Nanobody variants against bacterial CutA

The target is CutA, a bacterial divalent-cation tolerance protein: MTNGGPALVVLVTVPSDAQAVELGQRLVDERLAACVNVVPGITSIFMWEGRREEAAETLLLIKTRREGYPALQQRILELHPYSVPEILALAVVEGSPAYLQWVRDSVPVEGR

Our starting binder is a 120-residue nanobody: QVQLQESGGGLVQPGGSLRLSCAASGFTLGTYDMSWVRQAPGEGREWVSSINAKNGRTYYADSVKGRFTIARDNVKNTLYLLMDSLKSDDTAVYYCARSGSFHYLTADSWGQGTQVTVSS

Computed backbone of the complex, before any changes:
């Protein structure tokens, strides 16, 4: 069994809730994602130039298929306010069959 | 030498308007992502607005969307923040920043700031 199944959950952070909603709407409208969950109120903690920074951000959980990931990533890079945004794809190892099929059907990709 | 100099702050009544300017030298402003970040007394830095050099898109914090407008003038090498419908909560020092690639707090250059005070 492959760990890279056809579905992915892609994690993306943006600086505000409105940006997260707008990005999610575009990705779904353009059929690059089946569904986007917007999770407000996260705190991003990181080291920058020797100092710990803490900032409020908003998290997107993007459900898509693996074959559509390159187009999804490129579109996020075009729309995102950061030049090097957080975009991390996690493989879905198991899921309900009907939901997984719906994700595939929602993201058309040539040859499948 | 990269330098950013803000101006245009001041005292204004609630509901009033101000235009902040940020004059850039030592680099071409239109080729970098630029941001406005503000800091109220006793608080951390709060992102306000950004303009992306590559795609030209503008972005706004939820608290200012619809009231503030970021703009740039590439001929004058100047970034602007047009602030309308000002509220007491907008009172802060406003900084112009050449945005970092990864996050709004990773800016590689900051101005010295301009004070905006909104009080009745």
């Amino acid at each position: 069994m492959t760990n890279g199944g056809p579905a992915l959950v892609v994690l993306v952070t943006v600086p505000s809730d409105a940006q997260a909603v707008e990005l999610g709407q575009r990705l779904v409208d353009e059929r690059l994602a089946a569904c986007v969950n917007v999770v407000p109120g996260i705190t991003s903690i990181f080291m920058w130039e020797g100092r710990r920074e803490e900032a409020a951000e908003t998290l997107l959980l993007i459900k898509t298929r693996r074959e559509g990931y390159p187009a999804l990533q490129q579109r996020i890079l075009e729309l995102h306010p950061y030049s090097v945004p957080e975009i991390l794809a996690l493989a879905v190892v198991e899921g309900s069959p009907a939901y997984l099929q719906w994700v595939r059907d929602s993201v058309p990709v040539e040859g499948r | 030498q990269v330098q950013l100099q803000e101006s245009g702050g001041g005292l204004v009544q609630p509901g009033g308007s101000l235009r902040l300017s940020c004059a850039a030298s030592g680099f071409t402003l239109g080729t970098y992502d630029m941001s406005w970040v503000r800091q109220a007394p006793g608080e951390g830095r709060e992102w306000v607005s950004s303009i992306n050099a590559k795609n030209g898109r503008t972005y706004y914090a939820d608290s200012v969307k619809g009231r503030f407008t970021i703009a740039r003038d590439n001929v004058k090498n100047t970034l602007y923040l047009l602030m309308d419908s000002l509220k007491s909560d907008d009172t802060a020092v406003y900084y112009c920043a050449r945005s970092g690639s990864f996050h709004y707090l990773t800016a590689d250059s900051w101005g010295q700031g301009t004070q905006v005070t909104v009080s009745s």

The site spans target strands carrying Phe46, Trp48 and Glu53, helices carrying Gln19 and Leu79, and a loop from His80 to Val84. The nanobody's third complementarity-determining region, CDR3, lies across the strands and that loop, while CDR2 and the framework reach the helices. Numbering is sequential along each chain and follows no antibody scheme.

Every structure and outcome here is a model's prediction, untested by experiment. At each step we make substitutions in the nanobody and compare the result with the parent, the best design so far.

Step 1. We begin in CDR3 with p.His103Trp, which is predicted to weaken binding. The histidine rests against target Phe46 and Tyr82, whereas the tryptophan cannot be placed reliably. Its larger ring may not fit there, and we keep the parent.

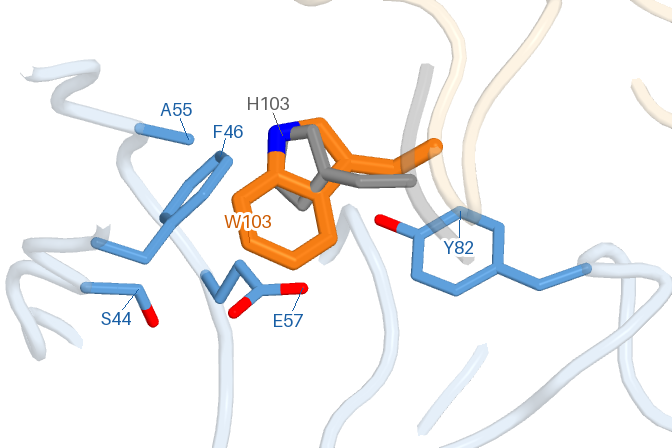
The substitution p.His103Trp, with the old side chain in gray, the new one in orange, and target residues including Phe46, Glu57 and Tyr82 in blue. Dashes in these pictures mark polar contacts in a single prediction; only those that persist from model to model count as bonds in the text.

Step 2. With p.Ser101Gly, also in CDR3, the nanobody is more likely to bind, by the model. Serine makes backbone hydrogen bonds with target Ser83 and Val84, while glycine only grazes target Trp48. Binder His103 loses target Tyr82, but binder Asp33 engages target Ser83 more fully and binder Asn52 gains a hydrogen bond to the target's His80 backbone. Perhaps a more flexible CDR3 lets neighbouring loops settle. This becomes the parent.

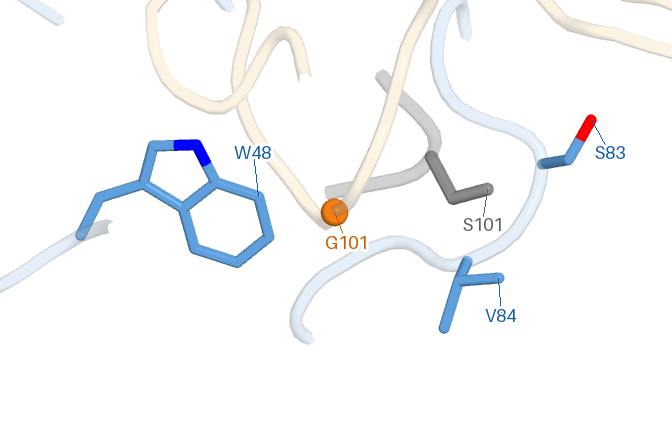
Here is p.Ser101Gly beside target Trp48, Ser83 and Val84.

Step 3. In CDR1, p.Asp33His leaves predicted binding about the same. Aspartate's hydrogen bonds to target Ser83 give way to a ring lying against target Tyr82 and Ser83. Binder Gly101 gains hydrogen bonds to that loop while binder Asn52 loses some, so the exchanges may cancel. Asp33 stays.

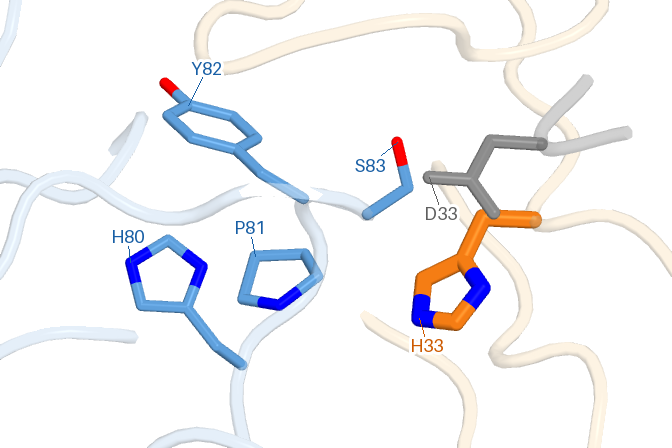
Target His80, Pro81, Tyr82 and Ser83 appear with p.Asp33His.

Step 4. The combination p.Asp33Leu + p.Gly101Ala + p.Phe102Glu is predicted to weaken binding greatly. In the parent, these positions respectively hydrogen-bond to target Ser83, brush Trp48 and contact Val84; none of the replacements has a dependable modelled position. Putting a charge near hydrophobic Val84 could be costly, but we cannot separate the substitutions, and none is kept.

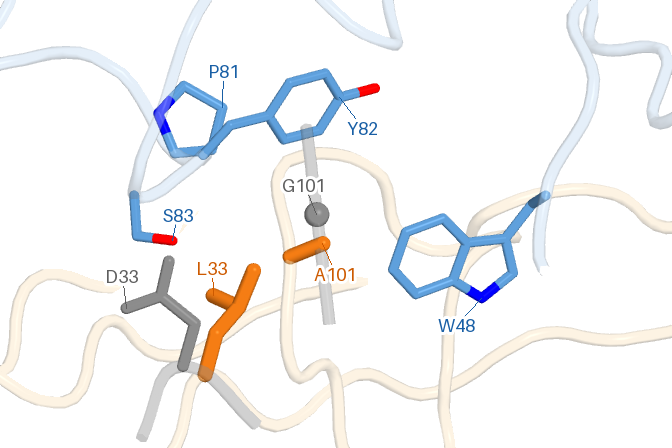
A view of p.Asp33Leu + p.Gly101Ala with target Trp48, Pro81, Tyr82 and Ser83.

Step 5. Spanning CDR2 and CDR3, p.Asn52Lys + p.Gly101Ser + p.Thr106Ala is predicted to strengthen binding. Lysine keeps asparagine's hydrogen bonds to the target backbone at His80 and Tyr82, dropping those to Pro81 and Ser83. The restored serine meets target Trp48 and pairs its backbone with Ser83 and Val84. Alanine still touches target Trp48, without threonine's backbone hydrogen bond there or its Phe46 contact. Binder Phe102 and Tyr104 also pick up target Trp48 and Tyr82, respectively. The credit belongs to the set, which we carry forward whole.

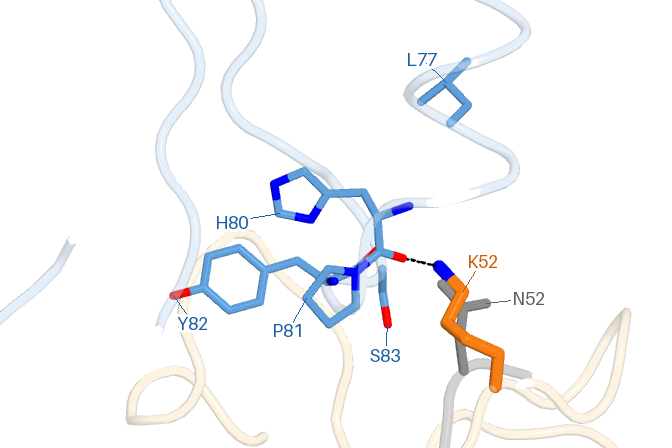
Here p.Asn52Lys is drawn with target Leu77, His80, Pro81, Tyr82 and Ser83.

Step 6. By the model, p.Phe102Ile makes binding less likely. Like phenylalanine, isoleucine contacts target Phe46 and Trp48, and it adds Val84. However, binder Asp33 loses its hydrogen bond to target Ser83, and binder Ser101 loses target Trp48. A flat ring may suit this aromatic patch better than a branched chain, and Phe102 remains.

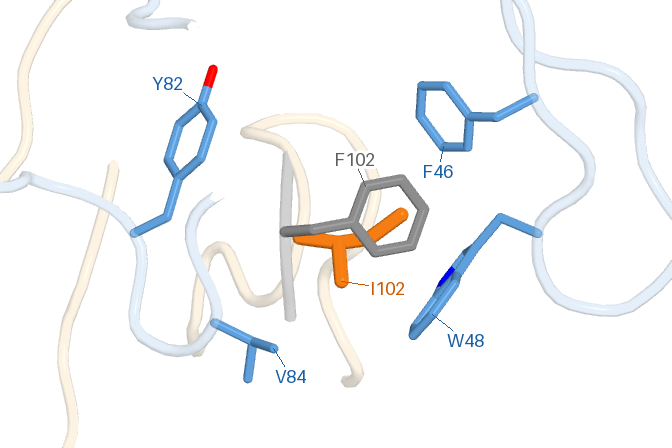
A close view of p.Phe102Ile with target Phe46, Trp48, Tyr82 and Val84.

Step 7. Within CDR3, p.Gly100Asn + p.Ala106Val + p.Ala107Gly makes binding far less likely, by the model. Position 100 loses its faint contact with target Ser83 and Val84, and position 107 its backbone hydrogen bond to target Trp48. Valine reaches beyond Trp48 to target Phe46 and Glu53, so extra contacts need not mean a better design. Any of these substitutions could contribute, and the parent stands.

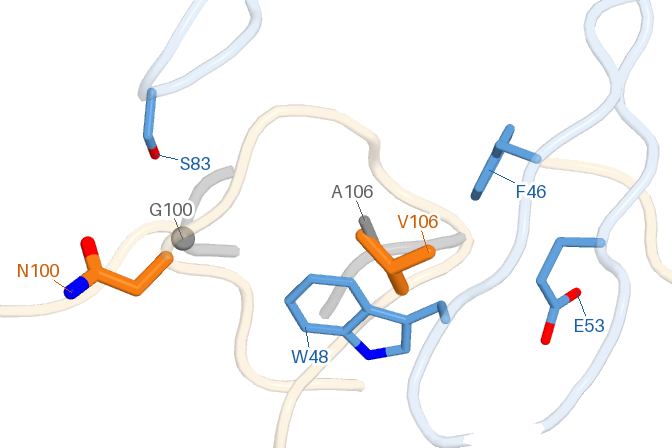
Target Phe46, Trp48, Glu53 and Ser83 accompany p.Ala106Val + p.Gly100Asn.

Step 8. Near the start of CDR3, p.Ser99Gln is predicted to strengthen binding. Both residues merely skim target Ser83, and the only new feature brings binder Arg57 near the similarly charged target Arg75. The contacts do not explain this gain, but Gln99 joins the parent.

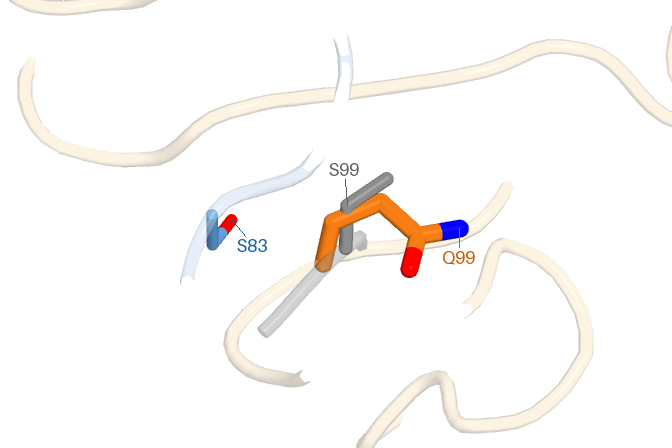
Here is p.Ser99Gln with target Ser83.

Step 9. With p.His103Asn, the model finds the nanobody more likely to bind. Histidine lies against target Phe46 and Glu57; asparagine keeps the Phe46 contact and hydrogen-bonds to Glu57. Next door, binder Tyr104 gains contact with target Ala55 and a hydrogen bond to the Ala56 backbone, while the backbone of binder Tyr60 bonds to target Gln19. A compact amide, able to donate a hydrogen bond to a carboxylate, seems well matched here. We keep it.

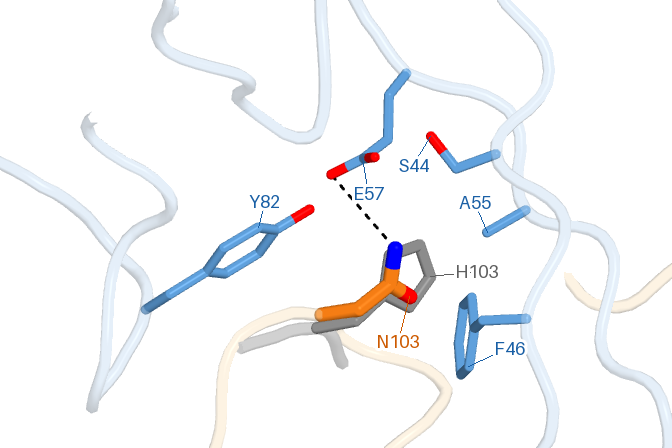
We see p.His103Asn among target Ser44, Phe46, Ala55, Glu57 and Tyr82.

Step 10. Further along CDR3, p.Leu105Glu is predicted to weaken binding. Leucine lies over target Glu53 and Ala55. Glutamate retains Ala55 but sets its negative charge beside Glu53, making repulsion the likely cost. Leu105 stays.

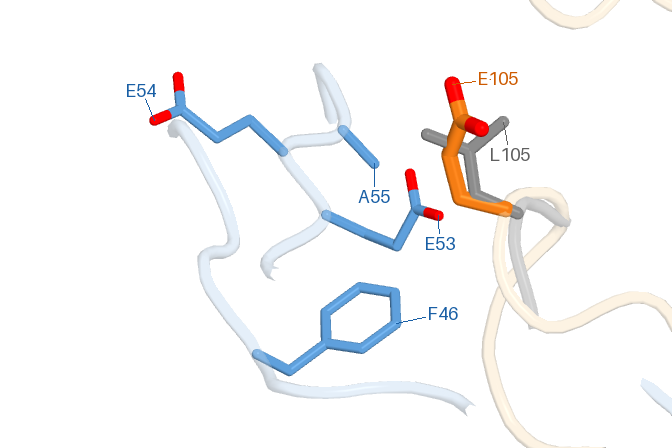
A view of p.Leu105Glu with target Phe46, Glu53, Glu54 and Ala55.

Step 11. The variant p.Ser101Gly + p.Phe102His + p.Asn103His is less likely to bind, by the model. Glycine keeps the backbone bond to target Val84 but loses Ser83 and Trp48, while the new ring at 102 still meets target Phe46 and Trp48. Histidine at 103 gives up the hydrogen bond to target Glu57, and the other contacts gained in step 9 disappear. That reversal plausibly contributes, and we retain the parent.

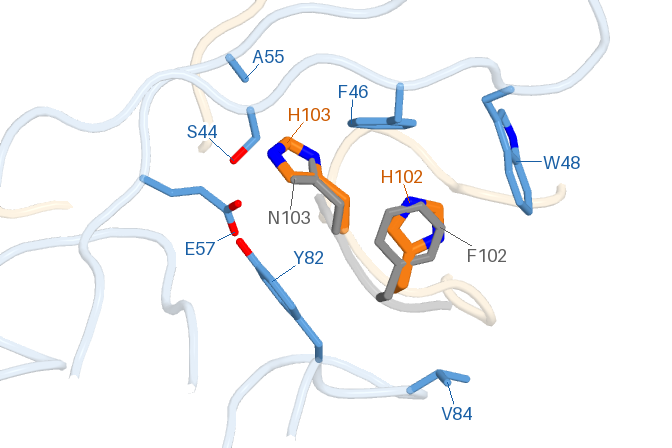
Here p.Phe102His + p.Asn103His appears with target residues including Phe46, Trp48 and Glu57.

Step 12. Next, p.Gly100His is predicted to weaken binding. Either residue has only marginal contact with target Ser83 and Val84, so the contacts offer no reason. Glycine may permit a loop shape that other residues adopt less easily, and it stays.

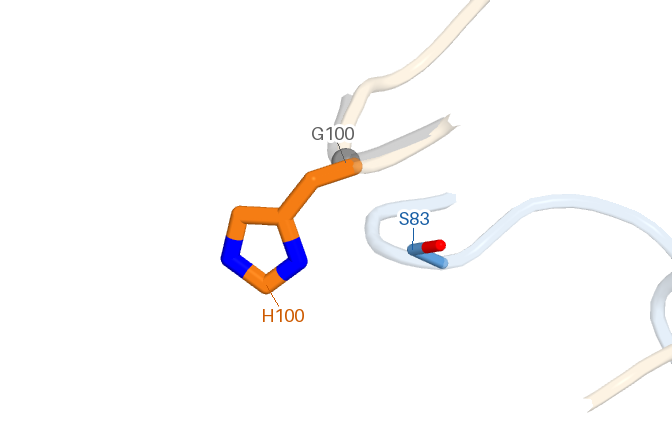
Target Ser83 is shown with p.Gly100His.

Step 13. Taken alone, p.Phe102His makes no appreciable difference to predicted binding. Both rings sit against target Phe46 and Trp48, supporting the idea that flat shape matters here. It also suggests that the loss in step 11 involved the other substitutions. The parent keeps Phe102.

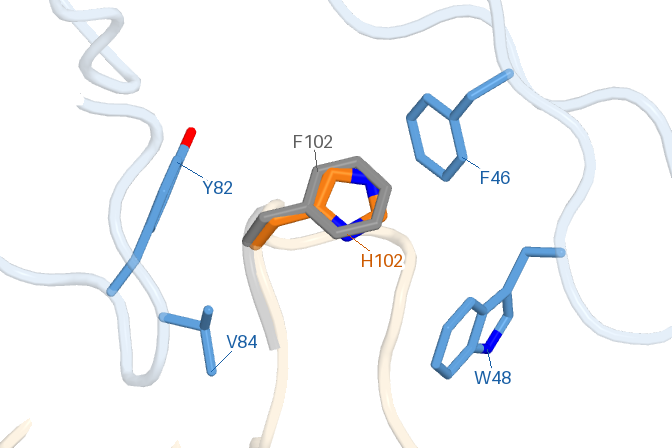
We see p.Phe102His beside target Phe46, Trp48, Tyr82 and Val84.

Step 14. Toward the end of CDR3, p.Asp108Gly leaves the nanobody about as likely to bind, by the model. Aspartate and glycine alike scarcely reach target Glu49, so this side chain probably contributes little. Asp108 remains.

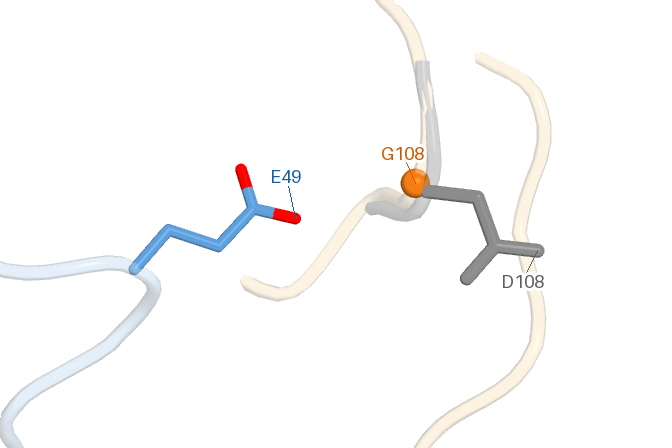
Here is p.Asp108Gly with target Glu49.

Step 15. In CDR2, p.Arg57Ile leaves predicted binding essentially unchanged. Arginine sits near positively charged target Arg26, whereas isoleucine just brushes target Glu78. Any relief from repulsion may be offset by the lost hydrogen bond between binder Tyr60 and target Gln19. We keep Arg57.

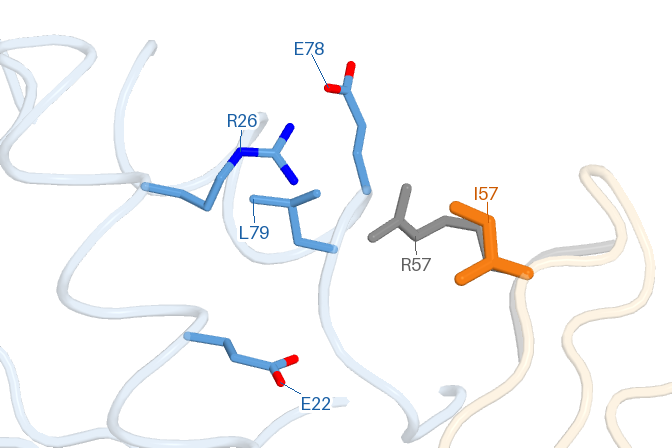
Target Glu22, Arg26, Glu78 and Leu79 appear with p.Arg57Ile.

Step 16. On its own, p.Ala106Val is predicted to weaken binding sharply. Both residues contact target Phe46 and Trp48, but with valine, binder Ser101 and Phe102 lose Trp48, and binder Tyr60 loses its bond to target Gln19. The added bulk probably disturbs how CDR3 sits around the tryptophan, which could also account for much of step 7. Ala106 stays.

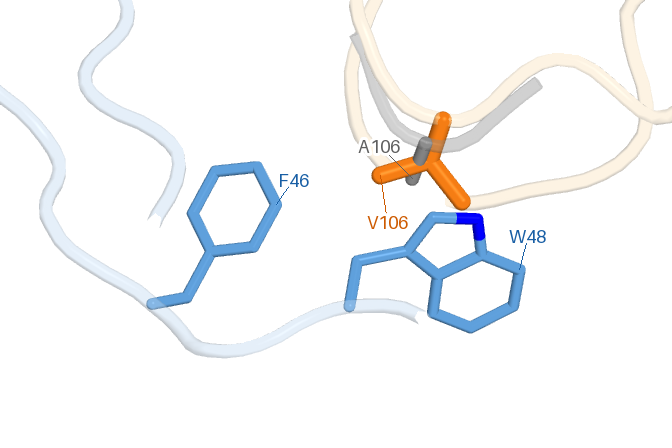
A close view of p.Ala106Val with target Phe46 and Trp48.

Step 17. With p.Gln99Leu, binding is less likely, by the model. Glutamine grazes target Ser83; leucine grazes Pro81 as well, while binder Lys52 loses its contact with that proline. Leucine may unsettle the lysine, though the evidence is thin. We keep Gln99.

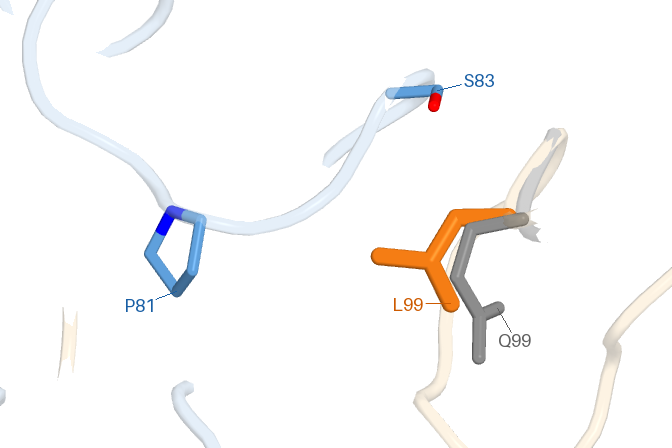
Here p.Gln99Leu is drawn with target Pro81 and Ser83.

The best design overall is the one from step 9: QVQLQESGGGLVQPGGSLRLSCAASGFTLGTYDMSWVRQAPGEGREWVSSIKAKNGRTYYADSVKGRFTIARDNVKNTLYLLMDSLKSDDTAVYYCARQGSFNYLAADSWGQGTQVTVSS

Relative to the start, it carries p.Asn52Lys + p.Ser99Gln + p.His103Asn + p.Thr106Ala, with position 101 back at serine. By the model, it is far more likely to bind, and its interface is predicted with confidence.

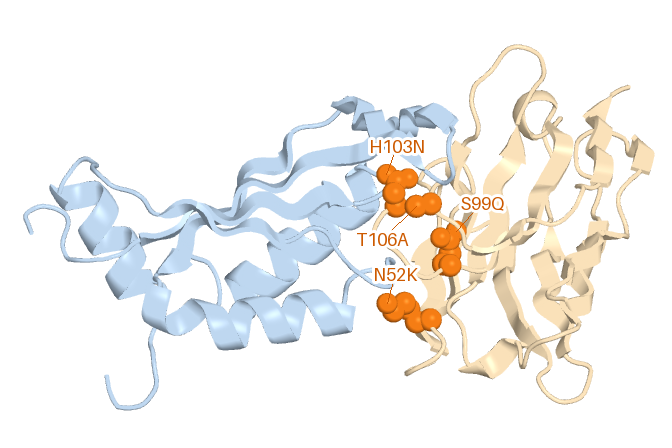
The whole final complex, with the target in pale blue, the binder in pale orange, and side chains that differ from the start as orange spheres.

So what does CutA want from a binder? The predictions favor a CDR3 fitted closely around target Phe46 and Trp48: a flat ring at 102, either phenylalanine or histidine, a compact hydrogen-bonding asparagine at 103, an uncharged leucine at 105 and a small alanine at 106. They also favor glutamine at 99 and glycine at 100, for less evident reasons. Binder Ser101 pairs its backbone with the target loop, although glycine does better in the starting background.

Binder Asp33 and Lys52 supply further hydrogen bonds to that loop, with histidine tolerated at 33. The binder's aromatic Trp47, Tyr59 and Tyr104 extend the interface, as does its Arg45 salt bridge to target Glu53, though none of these is varied. Positions 57 and 108 appear more forgiving. The predictions argue against tryptophan at 103, valine at 106, isoleucine at 102, histidine at 100, leucine at 99, and a negative charge at 105 facing target Glu53.